The target is a bacterial anhydro-N-acetylmuramic acid kinase, possibly just one domain of it. Its binding site combines a helical surface with a nearby strand and some adjoining loop residues, and the binder is a 119-residue nanobody.

Target sequence: MSGHGPLGERALPSMQLPLRLHELLPLRTPRLRLVELDLSHLSPLAAMLADPVVMRYFPRVMTKAESEQWLRRTIDRYRRHGTGLLAVLQDRDGTTAFLGDCGLQVRTFAGRAHLELGYHFTRAAWGRGYATEAAQACVTLALRHLAVSEVIALIRPENVPSIGVARRIGMSRAGCVLHSGLVHDVWRLTREACEALALQ

Starting nanobody: QVQLVESGGGLVQAGGSLRLSCAASGSIPSDNLMGWYRQAPGKQRELVAAISTSGLTLYADSVKGRFTISRDNAKNTVYLQMNSLKPGDTAVYYCNLINYRGTLSKHYWGQGTQVTVSS

Backbone model:
């Protein structure tokens, strides 16, 4: 059990917005390139968010119109918050594969602002460690370069694949919340824990 | 496989207007995105405007209200109407087309057309 549970809500330094994530992009990993989403990603993004298998742990799938609105809100978040979900891309032989999205969103609950890790990956991208690779890069960027002390993820208890990602990147379960009418576990990674993993 | 031919660049006084055109030919799937990027000396190439086949548009903040993108789907041609031009709009303007095949995308680029805005 985390020492930062609901009973021990602590006074954290306010996260100063906007964060400056765009100055650190593109974010590159051994296999991936993460960049801000834009209109050039809408076609594959909309197809992914309309897939009920991809979206089975989310409240519902999205129509193309809803995906366009989601994209515009995401672009607005880059401006307003300096961070948000990023396109996860893989370049090969003059083409680019859209693998999904991954990144950090500002979320307020229980009177506090949090930096939340979220992601969606296409079925073609599953089972290859891409979610772990992208998520690790995003949380490391945030904890080392964006002046935040911790990152969270909200994961439905039945979403075993996403729990696996959280564990592999070093997050610990820290409680639960009701979000969009559904119970979610709260997973957390502190800067201190992230730094300890980097020394290994 | 896809060829892009830009036209309409040139020299213009500040406050003036130019209209760029880009015609695409070759193997062009119905699901594509066309648009314009620009690159000034010493700077990275940046998006100016883009338009989908359904007419959805996106503009860089620096050009909103001054530039208008449109397209003719039957001719696979995109247009950029540039009004109220400023010296800071001086750049090589590149036409771009993105073909989508499932999760894959491929960018195609024109050779670029110079736009110079004198003060």
């Amino acid at each position: 059990m985390s020492g930062h549970g609901p009973l021990g809500e602590r006074a954290l330094p306010s996260m100063q917005l906007p964060l400056r994530l765009h100055e650190l992009l593109p974010l590159r990993t051994p296999r991936l390139r993460l960049v801000e989403l834009d209109l050039s990603h809408l076609s594959p993004l909309a197809a992914m968010l309309a897939d009920p298998v991809v979206m089975r742990y989310f409240p519902r799938v999205m129509t193309k119109a809803e995906s366009e609105q989601w994209l515009r809100r995401t672009i607005d978040r880059y401006r307003r918050h300096g961070t948000g979900l990023l396109a996860v891309l893989q370049d090969r032989d003059g083409t680019t594969a859209f693998l999904g999205d991954c990144g950090l969103q500002v979320r307020t609950f229980a009177g506090r602002a949090h930096l939340e890790l979220g992601y969606h990956f296409t079925r073609a991208a599953w089972g290859r460690g891409y979610a772990t690779e992208a998520a690790q890069a995003c949380v490391t960027l945030a904890l080392r370069h964006l002046a935040v002390s911790e990152v969270i993820a909200l994961i439905r208890p039945e979403n075993v694949p996403s729990i696996g990602v959280a564990r592999r990147i070093g997050m610990s379960r820290a409680g639960c919340v009701l979000h969009s009418g559904l119970v979610h576990d709260v997973w957390r990674l502190t800067r201190e824990a992230c730094e300890a993993l980097a020394l290994q | 496989q896809v060829q892009l031919v830009e036209s309409g660049g040139g020299l213009v006084q500040a406050g003036g207007s130019l209209r760029l055109s880009c015609a695409a030919s070759g193997s062009i799937p119905s699901d594509n995105l066309m648009g314009w990027y620009r690159q000034a000396p010493g700077k990275q190439r940046e998006l100016v405007a883009a338009i989908s086949t359904s007419g959805l548009t996106l503009y860089a903040d620096s050009v909103k209200g001054r530039f208008t993108i449109s397209r003719d789907n039957a001719k696979n041609t995109v247009y950029l109407q540039m009004n109220s031009l400023k010296p800071g709009d001086t750049a090589v303007y590149y036409c771009n087309l993105i073909n989508y095949r499932g999760t894959l995308s491929k960018h195609y680029w024109g050779q670029g057309t110079q736009v110079t805005v004198s003060s």

Numbering runs sequentially along each chain, with no antibody scheme applied. Nothing here is measured in a lab: every structure and outcome is a computational prediction.

In the starting model, the nanobody's CDR1 and CDR2 gather around target L39, S40 and S43, with CDR2 also reaching E68 and R72. CDR3 covers S40, S43 and P44, then runs alongside the strand at T96 to F98. Each mutation is made in the nanobody, on the best design so far.

The first variant is D31R, in CDR1, where the aspartate hydrogen bonds to target S43. D31R appears highly detrimental to predicted binding, and the model no longer places the nanobody with confidence. Arginine is much longer and reverses the charge, so it probably cannot stand in for a short hydrogen bond acceptor. The aspartate stays.

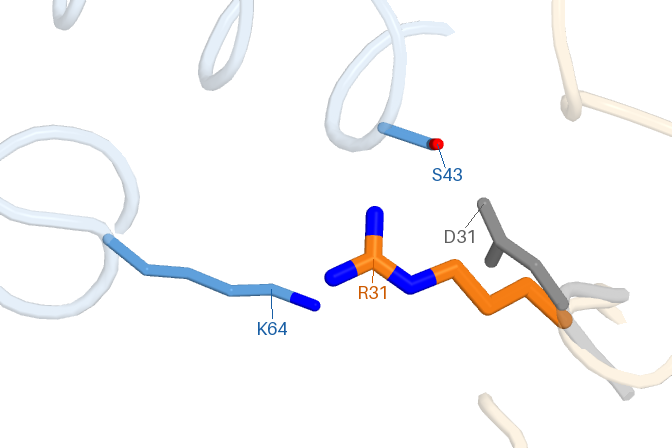
D31R beside target S43 and K64, with the old side chain in gray, the new one in orange and target residues in blue. These views use one predicted model apiece and draw its polar contacts as dashes; only those that persist from model to model count as bonds in the text.

H107R changes a CDR3 histidine that has no consistent contact with the target. Against the starting design, it is predicted to make the nanobody a better binder. The arginine only grazes target S40. Its reach and polar tip may help at the edge of the interface, though so light a touch hardly explains the gain. R107 is carried forward.

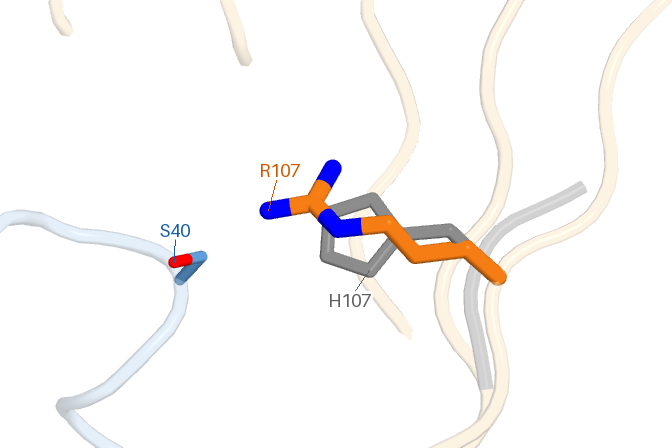
H107R with target S40.

In CDR2, L56I alters a leucine that, in the current model, rests against target E68. The L56I variant gains predicted affinity. Isoleucine keeps E68 and also packs against target L39 and L42. Elsewhere, binder L58 picks up target I75, while binder T103 leaves target T122. Branching closer to the backbone seems to fit this hydrophobic patch better, and I56 joins R107 in the best design so far.

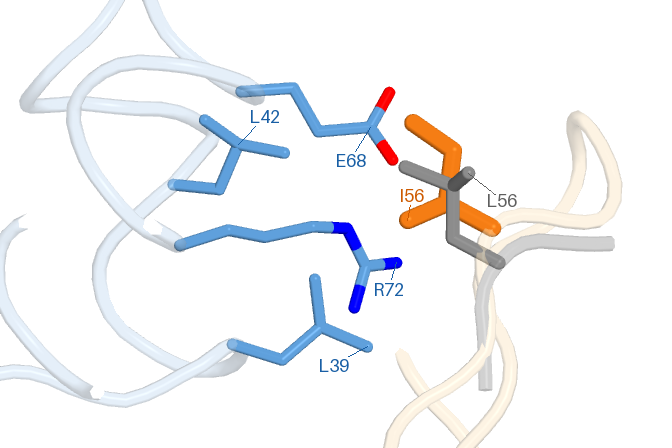
L56I among target L39, L42, E68 and R72.

S105D puts a negative charge on a CDR3 residue whose backbone hydrogen bonds to the backbone of target T96. It appears very damaging to modelled binding, leaving no reliable docked structure. Aspartate has the same backbone atoms to offer, so the trouble presumably lies in fitting a larger, charged group beside the strand. It is not kept.

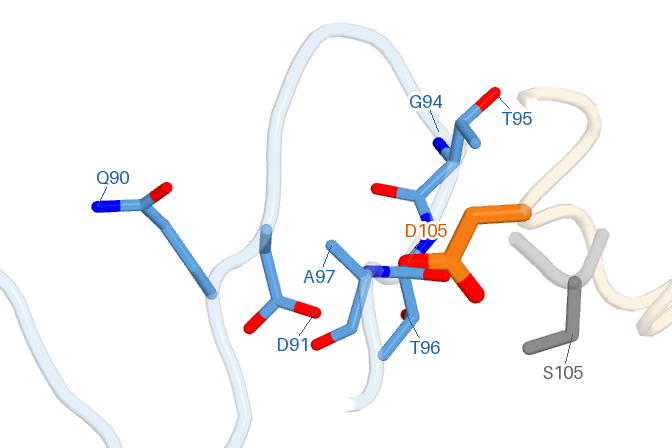
S105D near target D91 and the stretch from G94 to A97.

S105N replaces the same serine, paired with target T96, with a neutral amide. Against the best design so far, it is predicted to leave a far poorer binder, again without a trustworthy placement. Charge alone therefore cannot explain the aspartate result. Both replacements are bulkier than serine, which suggests that the pairing needs a small residue here. Serine remains.

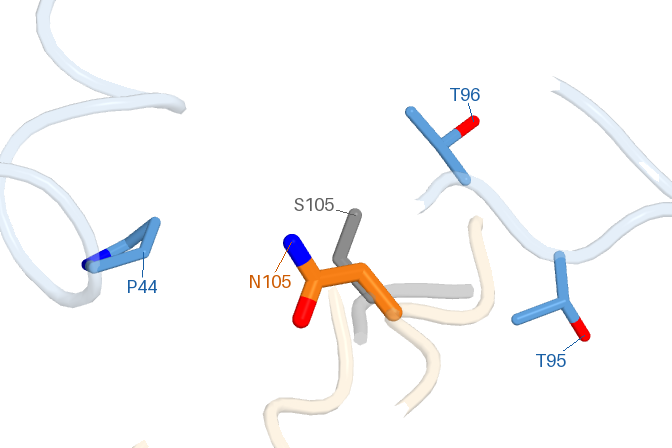
S105N with target P44, T95 and T96.

Back in CDR1, L33V shortens a leucine that lies against target L39 and S40. The variant loses predicted affinity. Valine still touches L39 but no longer reaches S40. Binder I56 also loses target L42, and binder K106 takes over from L104 in packing on target T95. Leucine's extra length probably helps seat the nanobody, so it is retained.

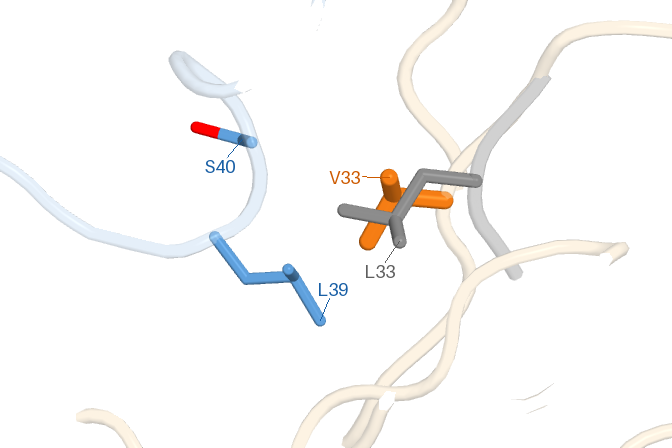
L33V against target L39 and S40.

L58Y swaps an aromatic ring for the CDR2 leucine that contacts target L39 and I75. It appears inconsequential for predicted binding. Tyrosine holds on to L39 and gives up I75, while binder T103 regains target T122. The position seems to have room for a ring without drawing any benefit from it, and the mutation is not adopted.

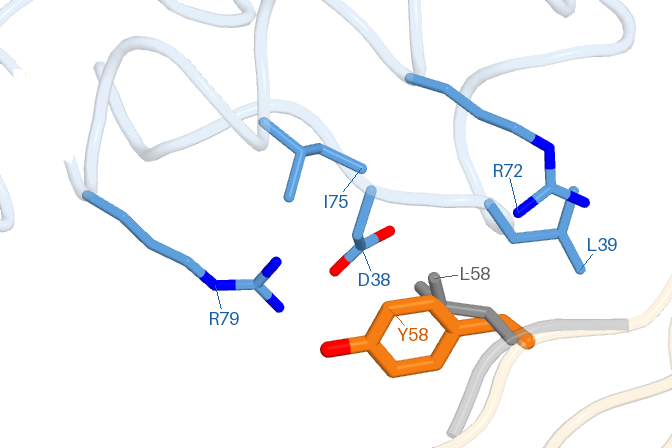
L58Y surrounded by target D38, L39, R72, I75 and R79.

G102R adds a long, charged side chain to a CDR3 glycine that just brushes target P44. Compared with the best design so far, the result is predicted to be a much weaker binder. Arginine makes no more than the same faint contact, and the nanobody shifts on the target. Glycine may allow a bend that the loop needs, although the contacts do not establish this. G102 stays.

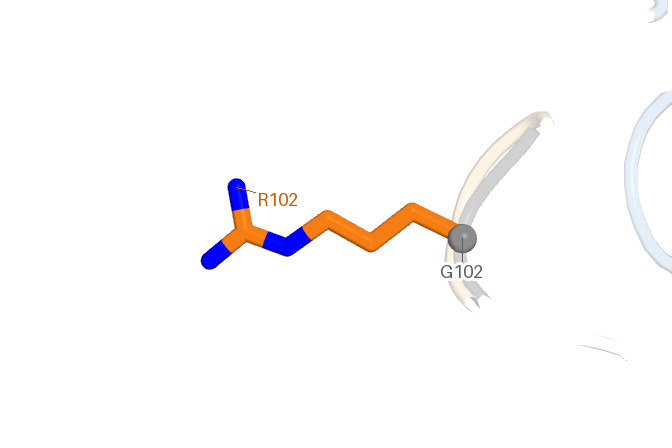
G102R, with no target residue close enough to be drawn.

D31W returns to the aspartate that hydrogen bonds to target S43, this time with a large aromatic group. The variant loses a great deal of predicted affinity and is set aside. Tryptophan leans on S43, but the hydrogen bond is gone. Taken with D31R, this points to a need for a compact, perhaps negatively charged, acceptor.

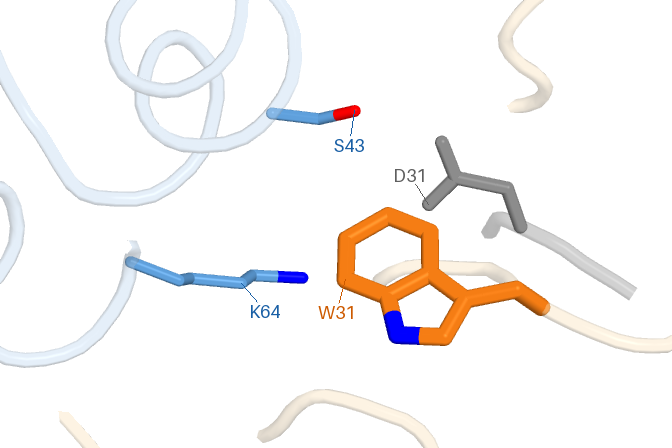
D31W next to target S43 and K64.

Y100A trims a CDR3 tyrosine that packs across target S40, S43 and P44 and hydrogen bonds to the S40 backbone. It appears severely detrimental to computed binding, and the model finds no convincing complex. Alanine removes the ring and hydroxyl together, so their contributions cannot be separated, but the tyrosine looks like an anchor and is kept.

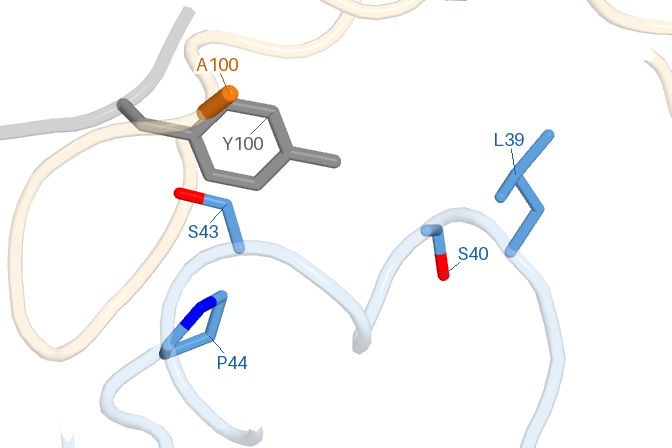
Y100A over target L39, S40, S43 and P44.

R107G removes the side chain that lightly touches target S40. Against the best design so far, it is predicted to make a far worse binder, with no dependable binding orientation. That is a large effect for such a small contact, especially as the original histidine managed without a steady one. Glycine may make CDR3 too flexible, in addition to giving up whatever arginine contributes. R107 remains.

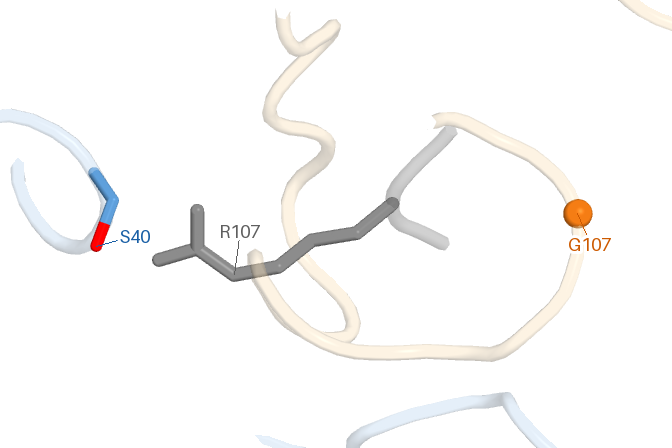
R107G with target S40.

Y100D puts a short acid in place of the tyrosine that covers target S40, S43 and P44. The variant's predicted affinity drops sharply, and its position on the target becomes uncertain. Aspartate can form hydrogen bonds, but it probably has neither the reach nor the flat surface needed here. It is discarded.

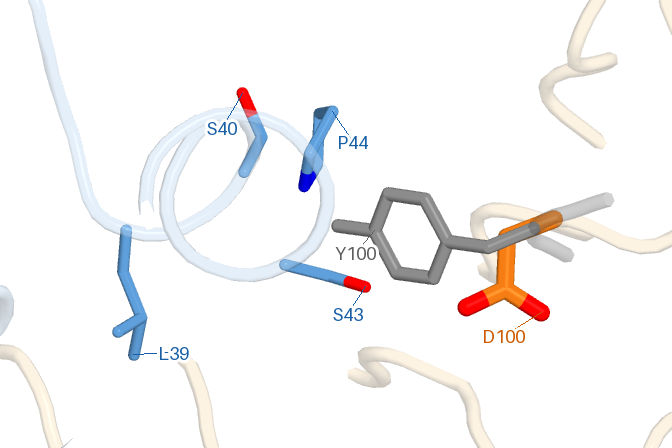
Y100D facing target L39, S40, S43 and P44.

L58Q places a polar amide where the CDR2 leucine meets target L39 and I75. It appears beneficial to predicted binding. Glutamine lets go of I75, packs against target D38 and L39, and hydrogen bonds to the L39 backbone. Neither leucine nor tyrosine makes that bond, making it a likely source of the gain. Q58 is carried forward with I56 and R107.

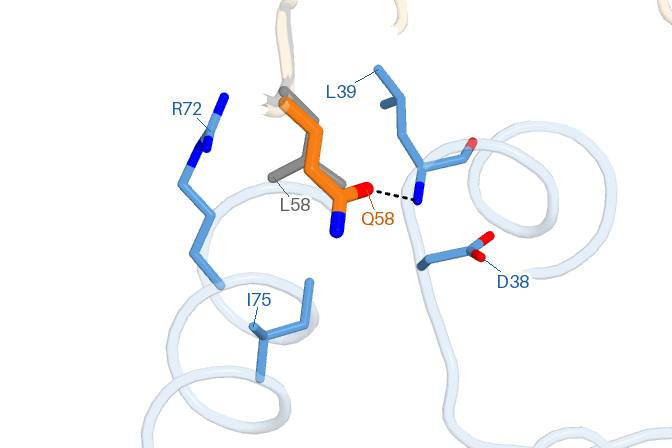
L58Q among target D38, L39, R72 and I75.

Y100R offers a long, positive side chain in place of the tyrosine on target S40, S43 and P44. Relative to the best design so far, it is predicted to bind far more weakly and is dropped. Arginine reaches S43 and P44 but loses both the packing and the hydrogen bond at S40. Alongside alanine and aspartate, it suggests that neither length nor polarity replaces tyrosine's ring and well-placed hydroxyl.

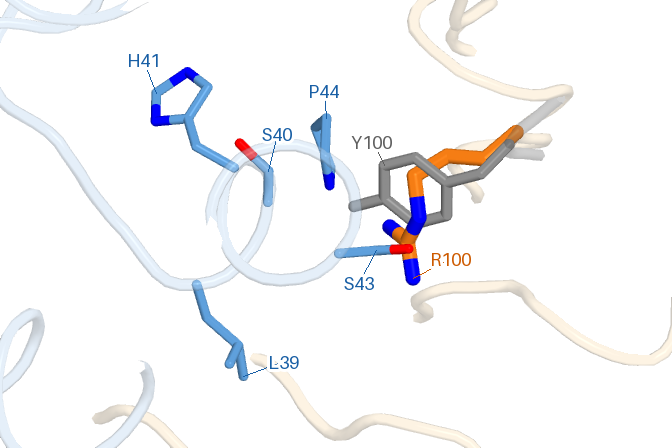
Y100R with target S40, H41, S43 and P44.

K106H changes a CDR3 lysine that skims target G94 and T95. The variant keeps roughly the same predicted affinity. Histidine packs against G94 and hydrogen bonds to its backbone, but a bond at this loop edge may do little more than replace one with water. Lysine is retained.

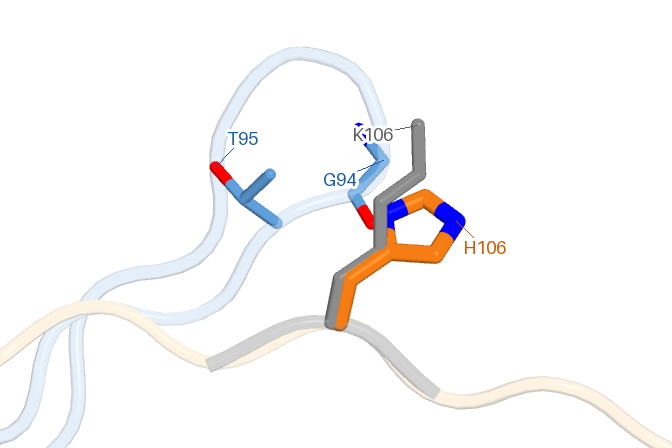
K106H beside target G94 and T95.

The best design overall carries L56I/L58Q/H107R. It is predicted to bind far better than the starting nanobody, and its interface is modelled with confidence. In this final model, binder R107 forms a hydrogen bond to target S40.

Final nanobody: QVQLVESGGGLVQAGGSLRLSCAASGSIPSDNLMGWYRQAPGKQRELVAAISTSGITQYADSVKGRFTISRDNAKNTVYLQMNSLKPGDTAVYYCNLINYRGTLSKRYWGQGTQVTVSS

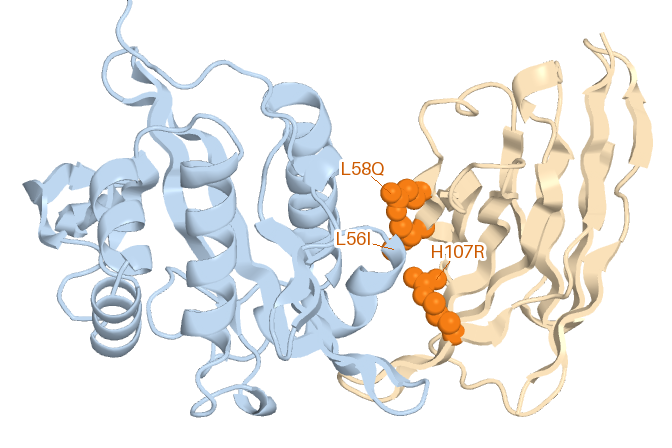
The final complex, with the target in pale blue, the nanobody in pale orange and the side chains changed by L56I/L58Q/H107R as orange spheres.

The predictions favor a binder that closely covers the target's helical stretch from L39 to P44. Around target L39, they favor aliphatic side chains of the right shape, leucine at binder position 33 and isoleucine at 56, together with a glutamine at 58 that bonds to the backbone. Around target S40, S43 and P44, they favor tyrosine at binder position 100, a short acceptor such as aspartate at 31, and arginine at 107.

Along the target strand, the models pair binder T103 and S105 with F98 and T96 through their backbones, and prefer to keep glycine at 102 and a small serine at 105. Binder T57 also bonds to target R72, and binder D61 forms a salt bridge with target R79, though neither is tested by mutation. The changes to avoid, on these predictions, are replacing Y100, adding bulk at 31, 102 or 105, shortening L33, and putting glycine at 107.